The target is a START-like domain-containing protein from Bacteroidota.

Target sequence: MPQQMKQFELEYVLQASQKVIFDRLSNPSGLSEWFADDVNQKGKVYTFIWDGSEQQAELITKKDNRLIRFHWLDSEDEDSYFEFKIEIDALTNDLSLIITDFADEDEIEESIELWDTQIAELKHVLGI

Starting binder sequence: QSEEARRLLAELERGQRFFREYAPHFSARERRYFYLFLFRPGSDDQIERAAQKMERLVERIRQ

The two are predicted to dock like this:
Amino acid sequence: MPQQMKQFELEYVLQASQKVIFDRLSNPSGLSEWFADDVNQKGKVYTFIWDGSEQQAELITKKDNRLIRFHWLDSEDEDSYFEFKIEIDALTNDLSLIITDFADEDEIEESIELWDTQIAELKHVLGI
Amino acid sequence: QSEEARRLLAELERGQRFFREYAPHFSARERRYFYLFLFRPGSDDQIERAAQKMERLVERIRQ
Repeated sequence: MPQQMKQFELEYVLQASQKVIFDRLSNPSGLSEWFADDVNQKGKVYTFIWDGSEQQAELITKKDNRLIRFHWLDSEDEDSYFEFKIEIDALTNDLSLIITDFADEDEIEESIELWDTQIAELKHVLGI
Repeated sequence: QSEEARRLLAELERGQRFFREYAPHFSARERRYFYLFLFRPGSDDQIERAAQKMERLVERIRQ
């Protein structure tokens, strides 16, 4: 039977422009700066490379400068995804990166540490 | 001190060897995790947890 994962959401306030952030969330070259060693795209399939190991995700939805959603092709949960969404606070103009992800309940804490670490690298690359 | 550092280095190197051997069995999340915490660790605690996680995964795969 397919395994059901739990959805969770994280928020990171980032001090960079919407286009600068979204380019790093959506373009293979931008993702290669922080998310993986290398990223290639053919059609809707992104290939992410970590120390020579390849993993593929399908692009599910892209809304320019606002949202991009992927599904890991090896996932046992067909309804799972990971998503980057940019929100701008109407009062403060703060930019928030909202990450939605899925993990088994006992892996959520690890997944949060993983995202914290990768977002720290994104900030480093951007000088923020 | 130096004994703990040698143990951690040995655990790190073993974890890296297991990663390269067993990578085809790992999910995308597992590969991201091990890449960061076994190949680019920021702390001894990250090494310890990642090495322990690798041991558990390898044991499960071998069953």

All structures and outcomes here are computed predictions, and none has been tested by experiment.

Does R32Y affect how the binder binds the target? It seems to: predicted binding weakens sharply. In the starting design, our first template, Arg32 of helix 2 lies against the target's Phe35, Trp50, Leu114 and Trp115 and hydrogen-bonds to Gln118. The tyrosine variant cannot be placed reliably. A rigid ring may be a poor substitute for a long, flexible side chain with a polar tip.

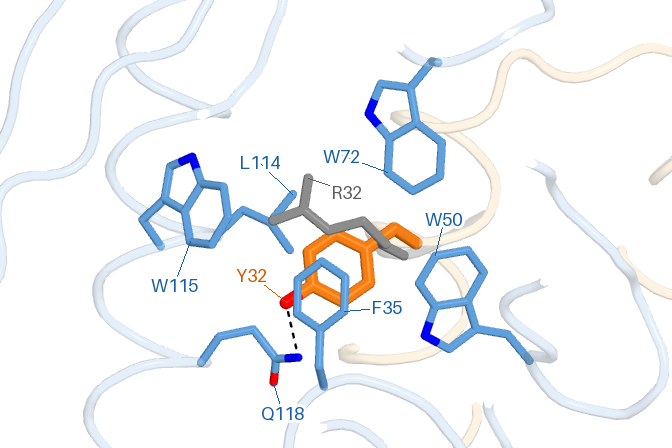
R32Y near target Phe35, Trp50, Leu114, Trp115 and Gln118, with the old side chain in gray, the new one in orange and target residues in blue. Dashes in these pictures mark polar contacts in a single prediction; a bond that most other predictions lack is treated as absent in the text.

Is the effect of K53I on affinity positive, negative or null? Strongly negative, by prediction. The binder's Lys53, in helix 3, rests against the target's Glu110 and forms a salt bridge with it. Isoleucine has no charge to offer that acidic neighbor, which may be why the variant finds no dependable binding position.

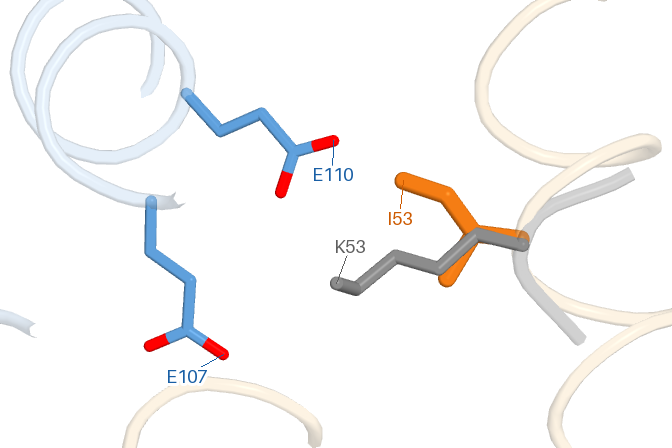
K53I beside target Glu107 and Glu110.

A quick check on S27V: gain, loss or wash? A predicted wash, so the template stays. Ser27, in a binder loop, only grazes the target's Gln55 and Asp74. Valine makes fuller contact with Asp74, and the binder's Arg31 and Tyr35 pick up contacts, but its Arg29 loses a hydrogen bond to the backbone of target Phe102. These changes may cancel out.

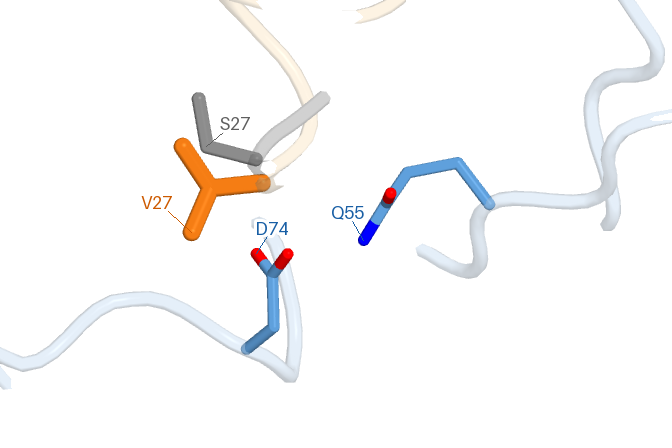
S27V with target Gln55 and Asp74.

Is F37K harmful or helpful to the complex? Harmful, the prediction says. Phe37, in the binder's helix 2, covers Glu113 and Thr117 on a target helix. Lysine could in principle pair with the glutamate, yet the variant's placement is uncertain. The ring's broad surface appears to be worth more here than a positive charge.

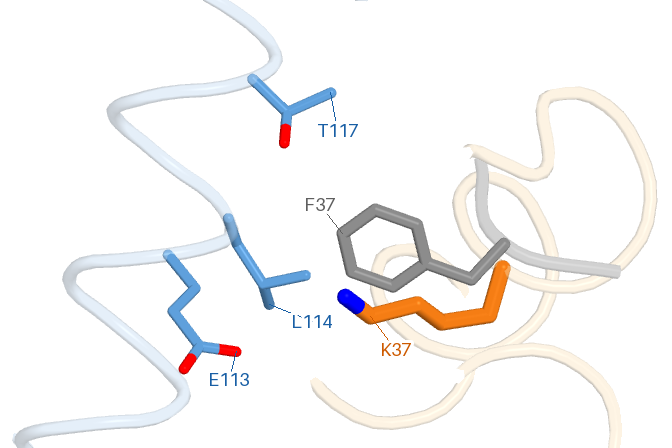
F37K facing target Glu113, Leu114 and Thr117.

A23G: keep or toss? Toss, as computed binding worsens. Ala23, in the binder's helix 1, only brushes the target's Ser53, and the glycine variant has no trustworthy bound structure. So faint a contact hardly explains the loss. Glycine makes a backbone more flexible and may loosen the helix.

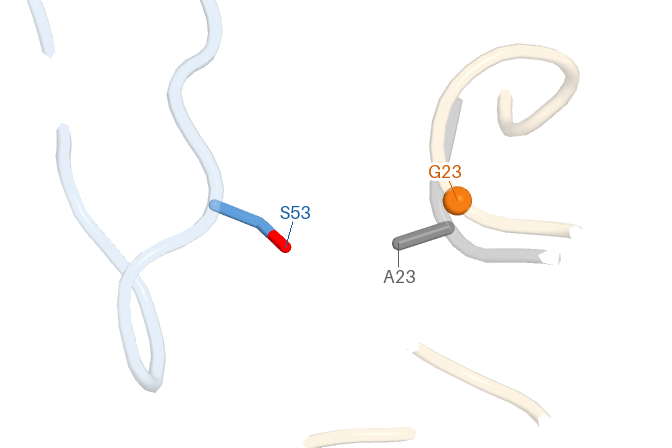
A23G next to target Ser53.

Does F19Y make a difference to binding? It seems to: predicted binding improves, and this variant becomes the template. Phe19, in the binder's helix 1, just skims the target's Trp50, Asp51 and Ser53. Tyrosine keeps the ring and adds a hydroxyl, forming hydrogen bonds to Ser53 and the Trp50 backbone. These apparently outweigh the loss of the salt bridge between binder Arg20 and target Asp51.

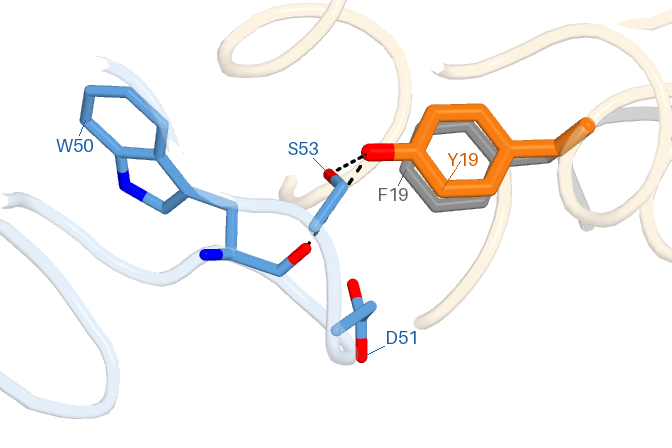
F19Y with target Trp50, Asp51 and Ser53.

With Tyr19 in place, is the effect of R32Y on affinity positive, negative or null? Negative in the prediction. This time the tyrosine can be placed, against the target's Phe35, Trp50, Leu114 and Gln118, but it lacks arginine's contact with Trp115 and hydrogen bond to Gln118. The binder's Tyr19 also loses its bond to the Trp50 backbone. New contacts elsewhere evidently do not compensate, so Arg32 stays.

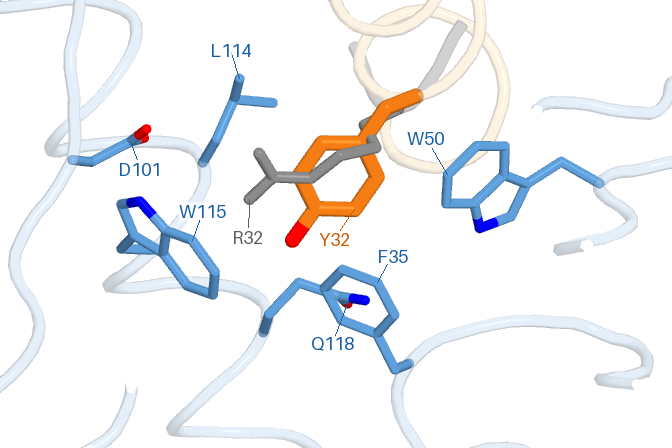
R32Y on the Tyr19 template, among target Phe35, Trp50, Leu114, Trp115 and Gln118.

And R32K: gain, loss or wash? A large predicted loss. Lysine preserves the charge of the binder's Arg32, yet no convincing complex emerges. Charge alone therefore seems insufficient. Arginine's flat guanidinium group can lie against aromatic rings while donating hydrogen bonds, a plausible fit for the target's Phe35, Trp50, Trp115 and Gln118.

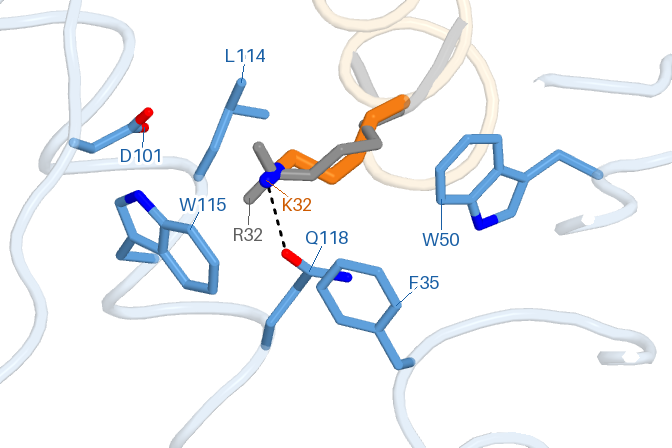
R32K among target Phe35, Trp50, Trp115 and Gln118.

Does R29F help or harm the complex? It is predicted to harm it. Arg29, in the binder's helix 2, forms a salt bridge with the target's Glu107, touches Ala103, and hydrogen-bonds to Ser111 and the Phe102 backbone. Phenylalanine settles instead against Glu110, Ser111 and Leu114. It makes no polar bonds, and its new packing apparently cannot replace the lost ones.

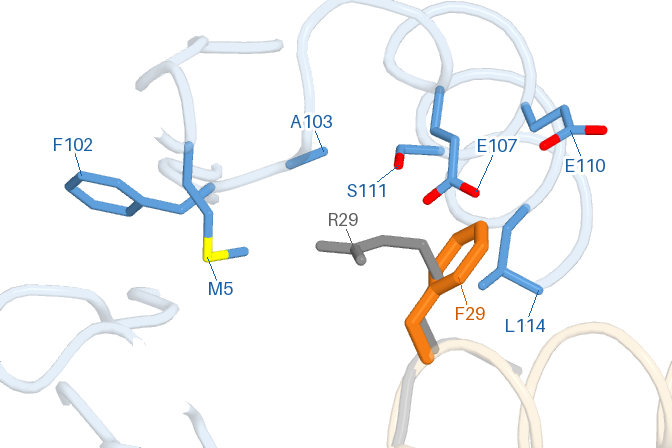
R29F with target Phe102, Ala103, Glu107, Glu110, Ser111 and Leu114.

Should we keep or toss R29K? Toss, since modelled binding weakens. Lysine retains the links to the target's Glu107 and Ser111 but misses Phe102 and Ala103. The binder's Tyr19 and Arg31 also lose hydrogen bonds, to the target's Trp50 backbone and Gln55 respectively. Lysine seems to engage too little of this patch.

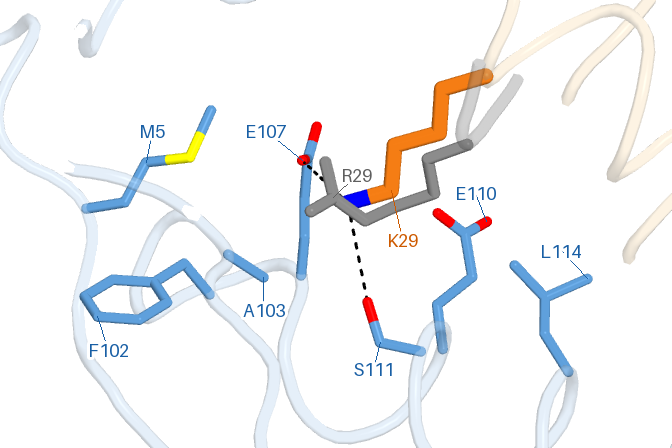
R29K with target Phe102, Ala103, Glu107 and Ser111.

Does S27K alter binding? It appears to: predicted binding weakens, and the template keeps serine. Lysine in this binder loop comes near the target's acidic Asp74 and Glu76, but only grazes them and Gln55, forming no salt bridge. The binder's Arg20 even regains its pairing with target Asp51, so the contacts do not account for the decline.

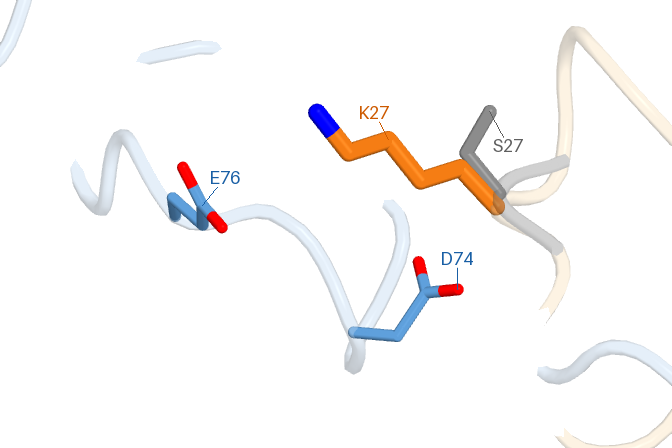
S27K near target Asp74 and Glu76.

Is the effect of K53N on affinity positive, negative or null? The computed effect is strongly negative. Asparagine is polar, but too short and neutral to reproduce the salt bridge from binder Lys53 to target Glu110, and the variant cannot be positioned with confidence. Together with K53I, this suggests that the position needs reach and positive charge.

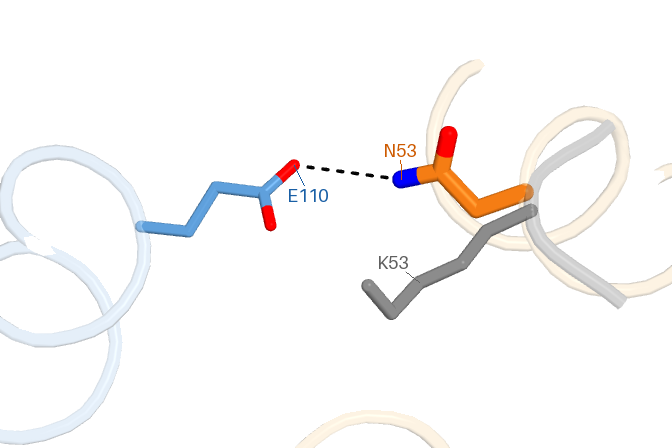
K53N opposite target Glu110.

What about R32M and L36H together: gain, loss or wash? A predicted loss. In the binder's helix 2, Met32 lies against the target's Phe35, Trp50, Trp72 and Leu114, but gives up Trp115 and the hydrogen bond to Gln118. His36 keeps leucine's contacts with target Leu114 and Gln118 but loses Thr117. Either mutation, or both, could be responsible, and neither is carried forward.

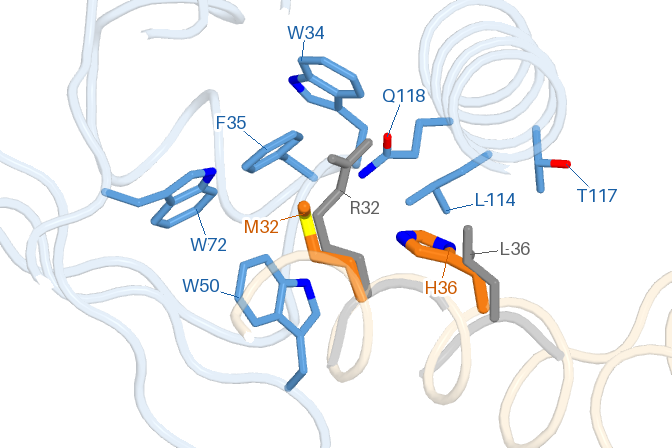
R32M and L36H with target Phe35, Trp50, Trp72, Leu114, Thr117 and Gln118.

Is L36V harmful or helpful to the complex? Helpful, according to the prediction, and it joins the template. Valine in the binder's helix 2 meets the same target residues as leucine: Leu114, Thr117 and Gln118. The neighboring binder Tyr33 loses touch with Leu114, so the contacts offer no clear reason for the gain. A smaller nonpolar side chain may simply sit more comfortably against this helix.

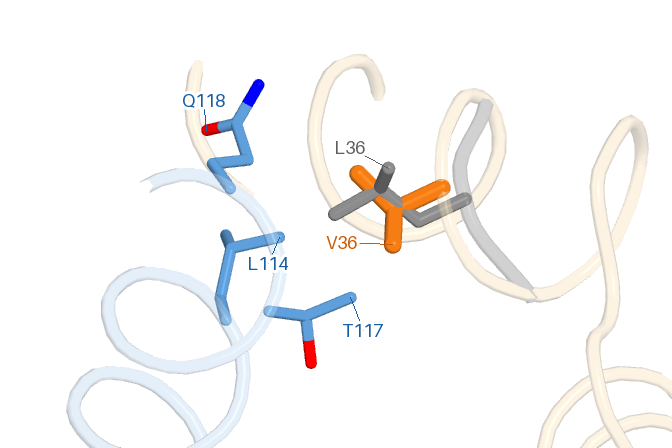
L36V against target Leu114, Thr117 and Gln118.

Y35H: keep or toss? Either, as predicted binding is about the same, and the template retains tyrosine. The binder's Tyr35, in helix 2, spreads across the target's Phe35, Ala36, Asp37 and Trp50. Of these, the smaller histidine keeps only Trp50, but it adds a hydrogen bond to target Asp51, which may offset the lost packing.

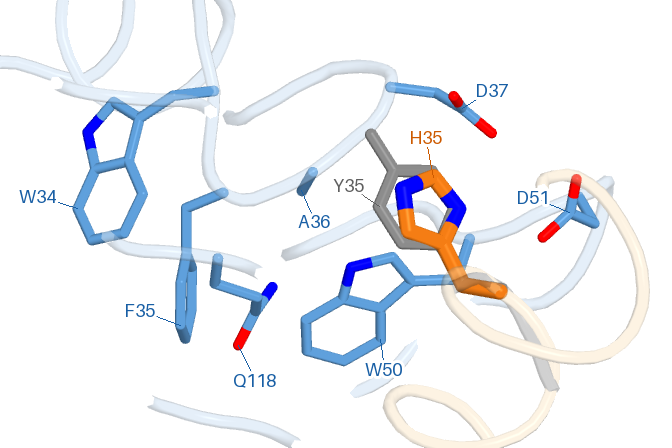
Y35H with target Phe35, Ala36, Asp37, Trp50 and Asp51.

Does R40L affect binding? It doesn't appear to in the prediction, so the template is unchanged. Arg40, in a binder loop, forms salt bridges with the target's Asp37 and Asp51, whereas leucine makes no lasting contact. Salt bridges from a flexible loop may contribute little, since water competes for the charges.

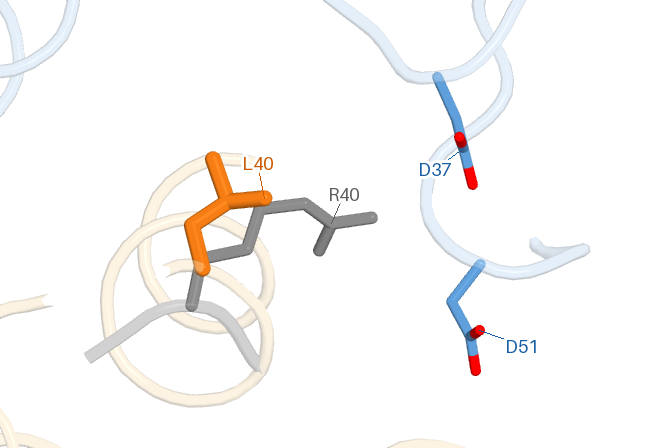
R40L near target Asp37 and Asp51.

Is the effect of F37L on affinity positive, negative or null? It is predicted to be negative. The binder's Phe37 now spans the target's Glu113, Leu114 and Thr117, while leucine misses Glu113. The binder also shifts, and its Tyr19 trades hydrogen bonds to the target's Trp50 backbone and Ser53 for one to Asp51. As with F37K, the full ring seems to help seat the binder.

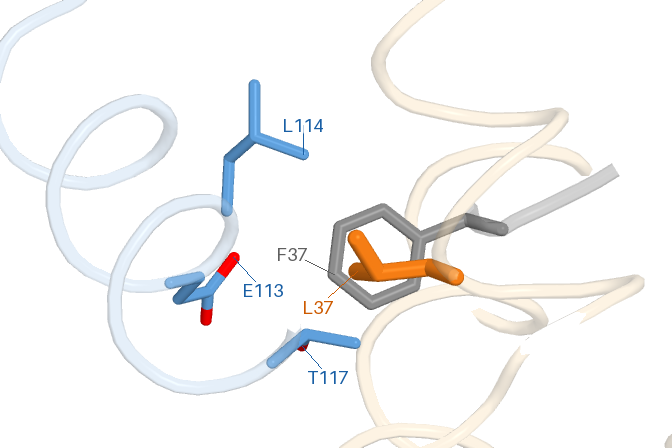
F37L against target Glu113, Leu114 and Thr117.

A quick check on R31Q: gain, loss or wash? A large predicted gain, making this variant the template. Arg31, in the binder's helix 2, hydrogen-bonds to the target's Gln55 and the Glu54 backbone. Glutamine gives up those bonds and rests against Trp50 and Gln55. Meanwhile, the backbone of binder Phe26 bonds to Gln55, and Tyr19 gains packing with target Trp50 and Asp51, though it loses its bond to Ser53. The shorter, neutral side chain may let its neighbors settle closer.

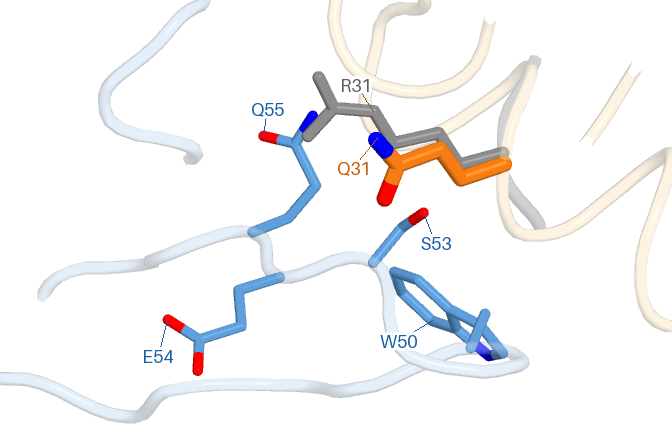
R31Q with target Trp50, Ser53, Glu54 and Gln55.

Are E11L and R29Y together harmful or helpful to the complex? Helpful, by prediction, and both are kept. Position 11, in the binder's helix 1, makes no consistent target contact with either side chain. Tyr29 gives up arginine's links to the target's Phe102, Ala103 and Glu107. It lies against Glu110, Ser111 and Leu114, as phenylalanine did, but also hydrogen-bonds to Glu110 and the Ser111 backbone. Binder Lys53 picks up a salt bridge with Glu107. Packing combined with polar bonds could explain the gain, but neither mutation is tested alone, so the credit cannot be assigned.

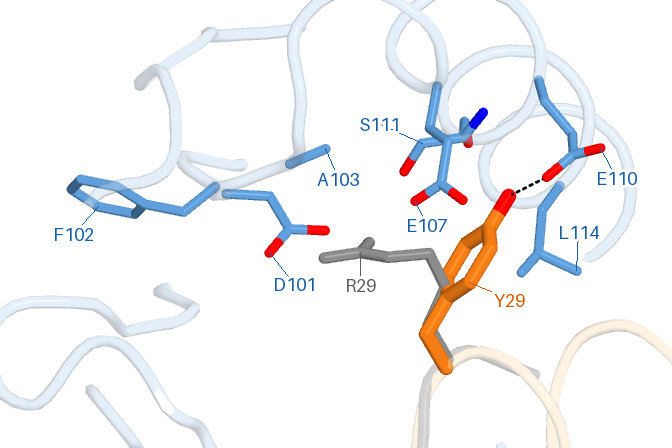
R29Y with target Phe102, Ala103, Glu107, Glu110, Ser111 and Leu114.

This variant is the best overall, carrying E11L, F19Y, R29Y, R31Q and L36V. Its interface is modelled with confidence, and it is predicted to bind far better than the starting design.

Final binder sequence: QSEEARRLLALLERGQRFYREYAPHFSAYEQRYFYVFLFRPGSDDQIERAAQKMERLVERIRQ

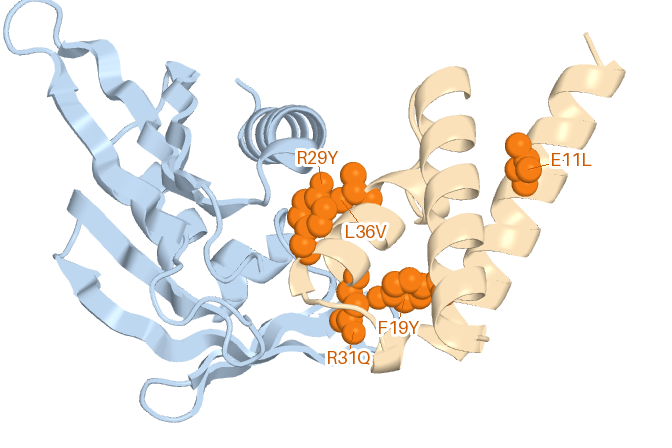
The whole final complex, with the target in pale blue, the binder in pale orange and the side chains that differ from the start as orange spheres.

For this target, the predictions favor an interface built around the binder's helix 2. Position 32 wants arginine, lying among the target's Phe35, Trp50 and Trp115 and bonding to Gln118. Against the target helix bearing Leu114 and Thr117, they favor a compact valine at 36 and a phenylalanine ring at 37. Position 29 does well with side chains that combine packing with hydrogen bonds: arginine, or tyrosine when accompanied by Leu11.

On one flank, the binder needs a long, positive side chain at 53 to pair with the target's Glu110. On the other, around the target's Trp50 and Gln55, the predictions favor a hydrogen-bonding tyrosine at binder position 19 and a neutral glutamine at 31. There is more freedom at binder positions 27, 35 and 40, which tolerate valine, histidine and leucine respectively.

The predictions argue against replacing the binder's Arg32, Phe37 or Lys53, putting glycine at 23, or using phenylalanine or lysine at 29. They also discourage adding positive charge merely because acidic target residues are nearby, as lysine at either 27 or 37 weakens predicted binding.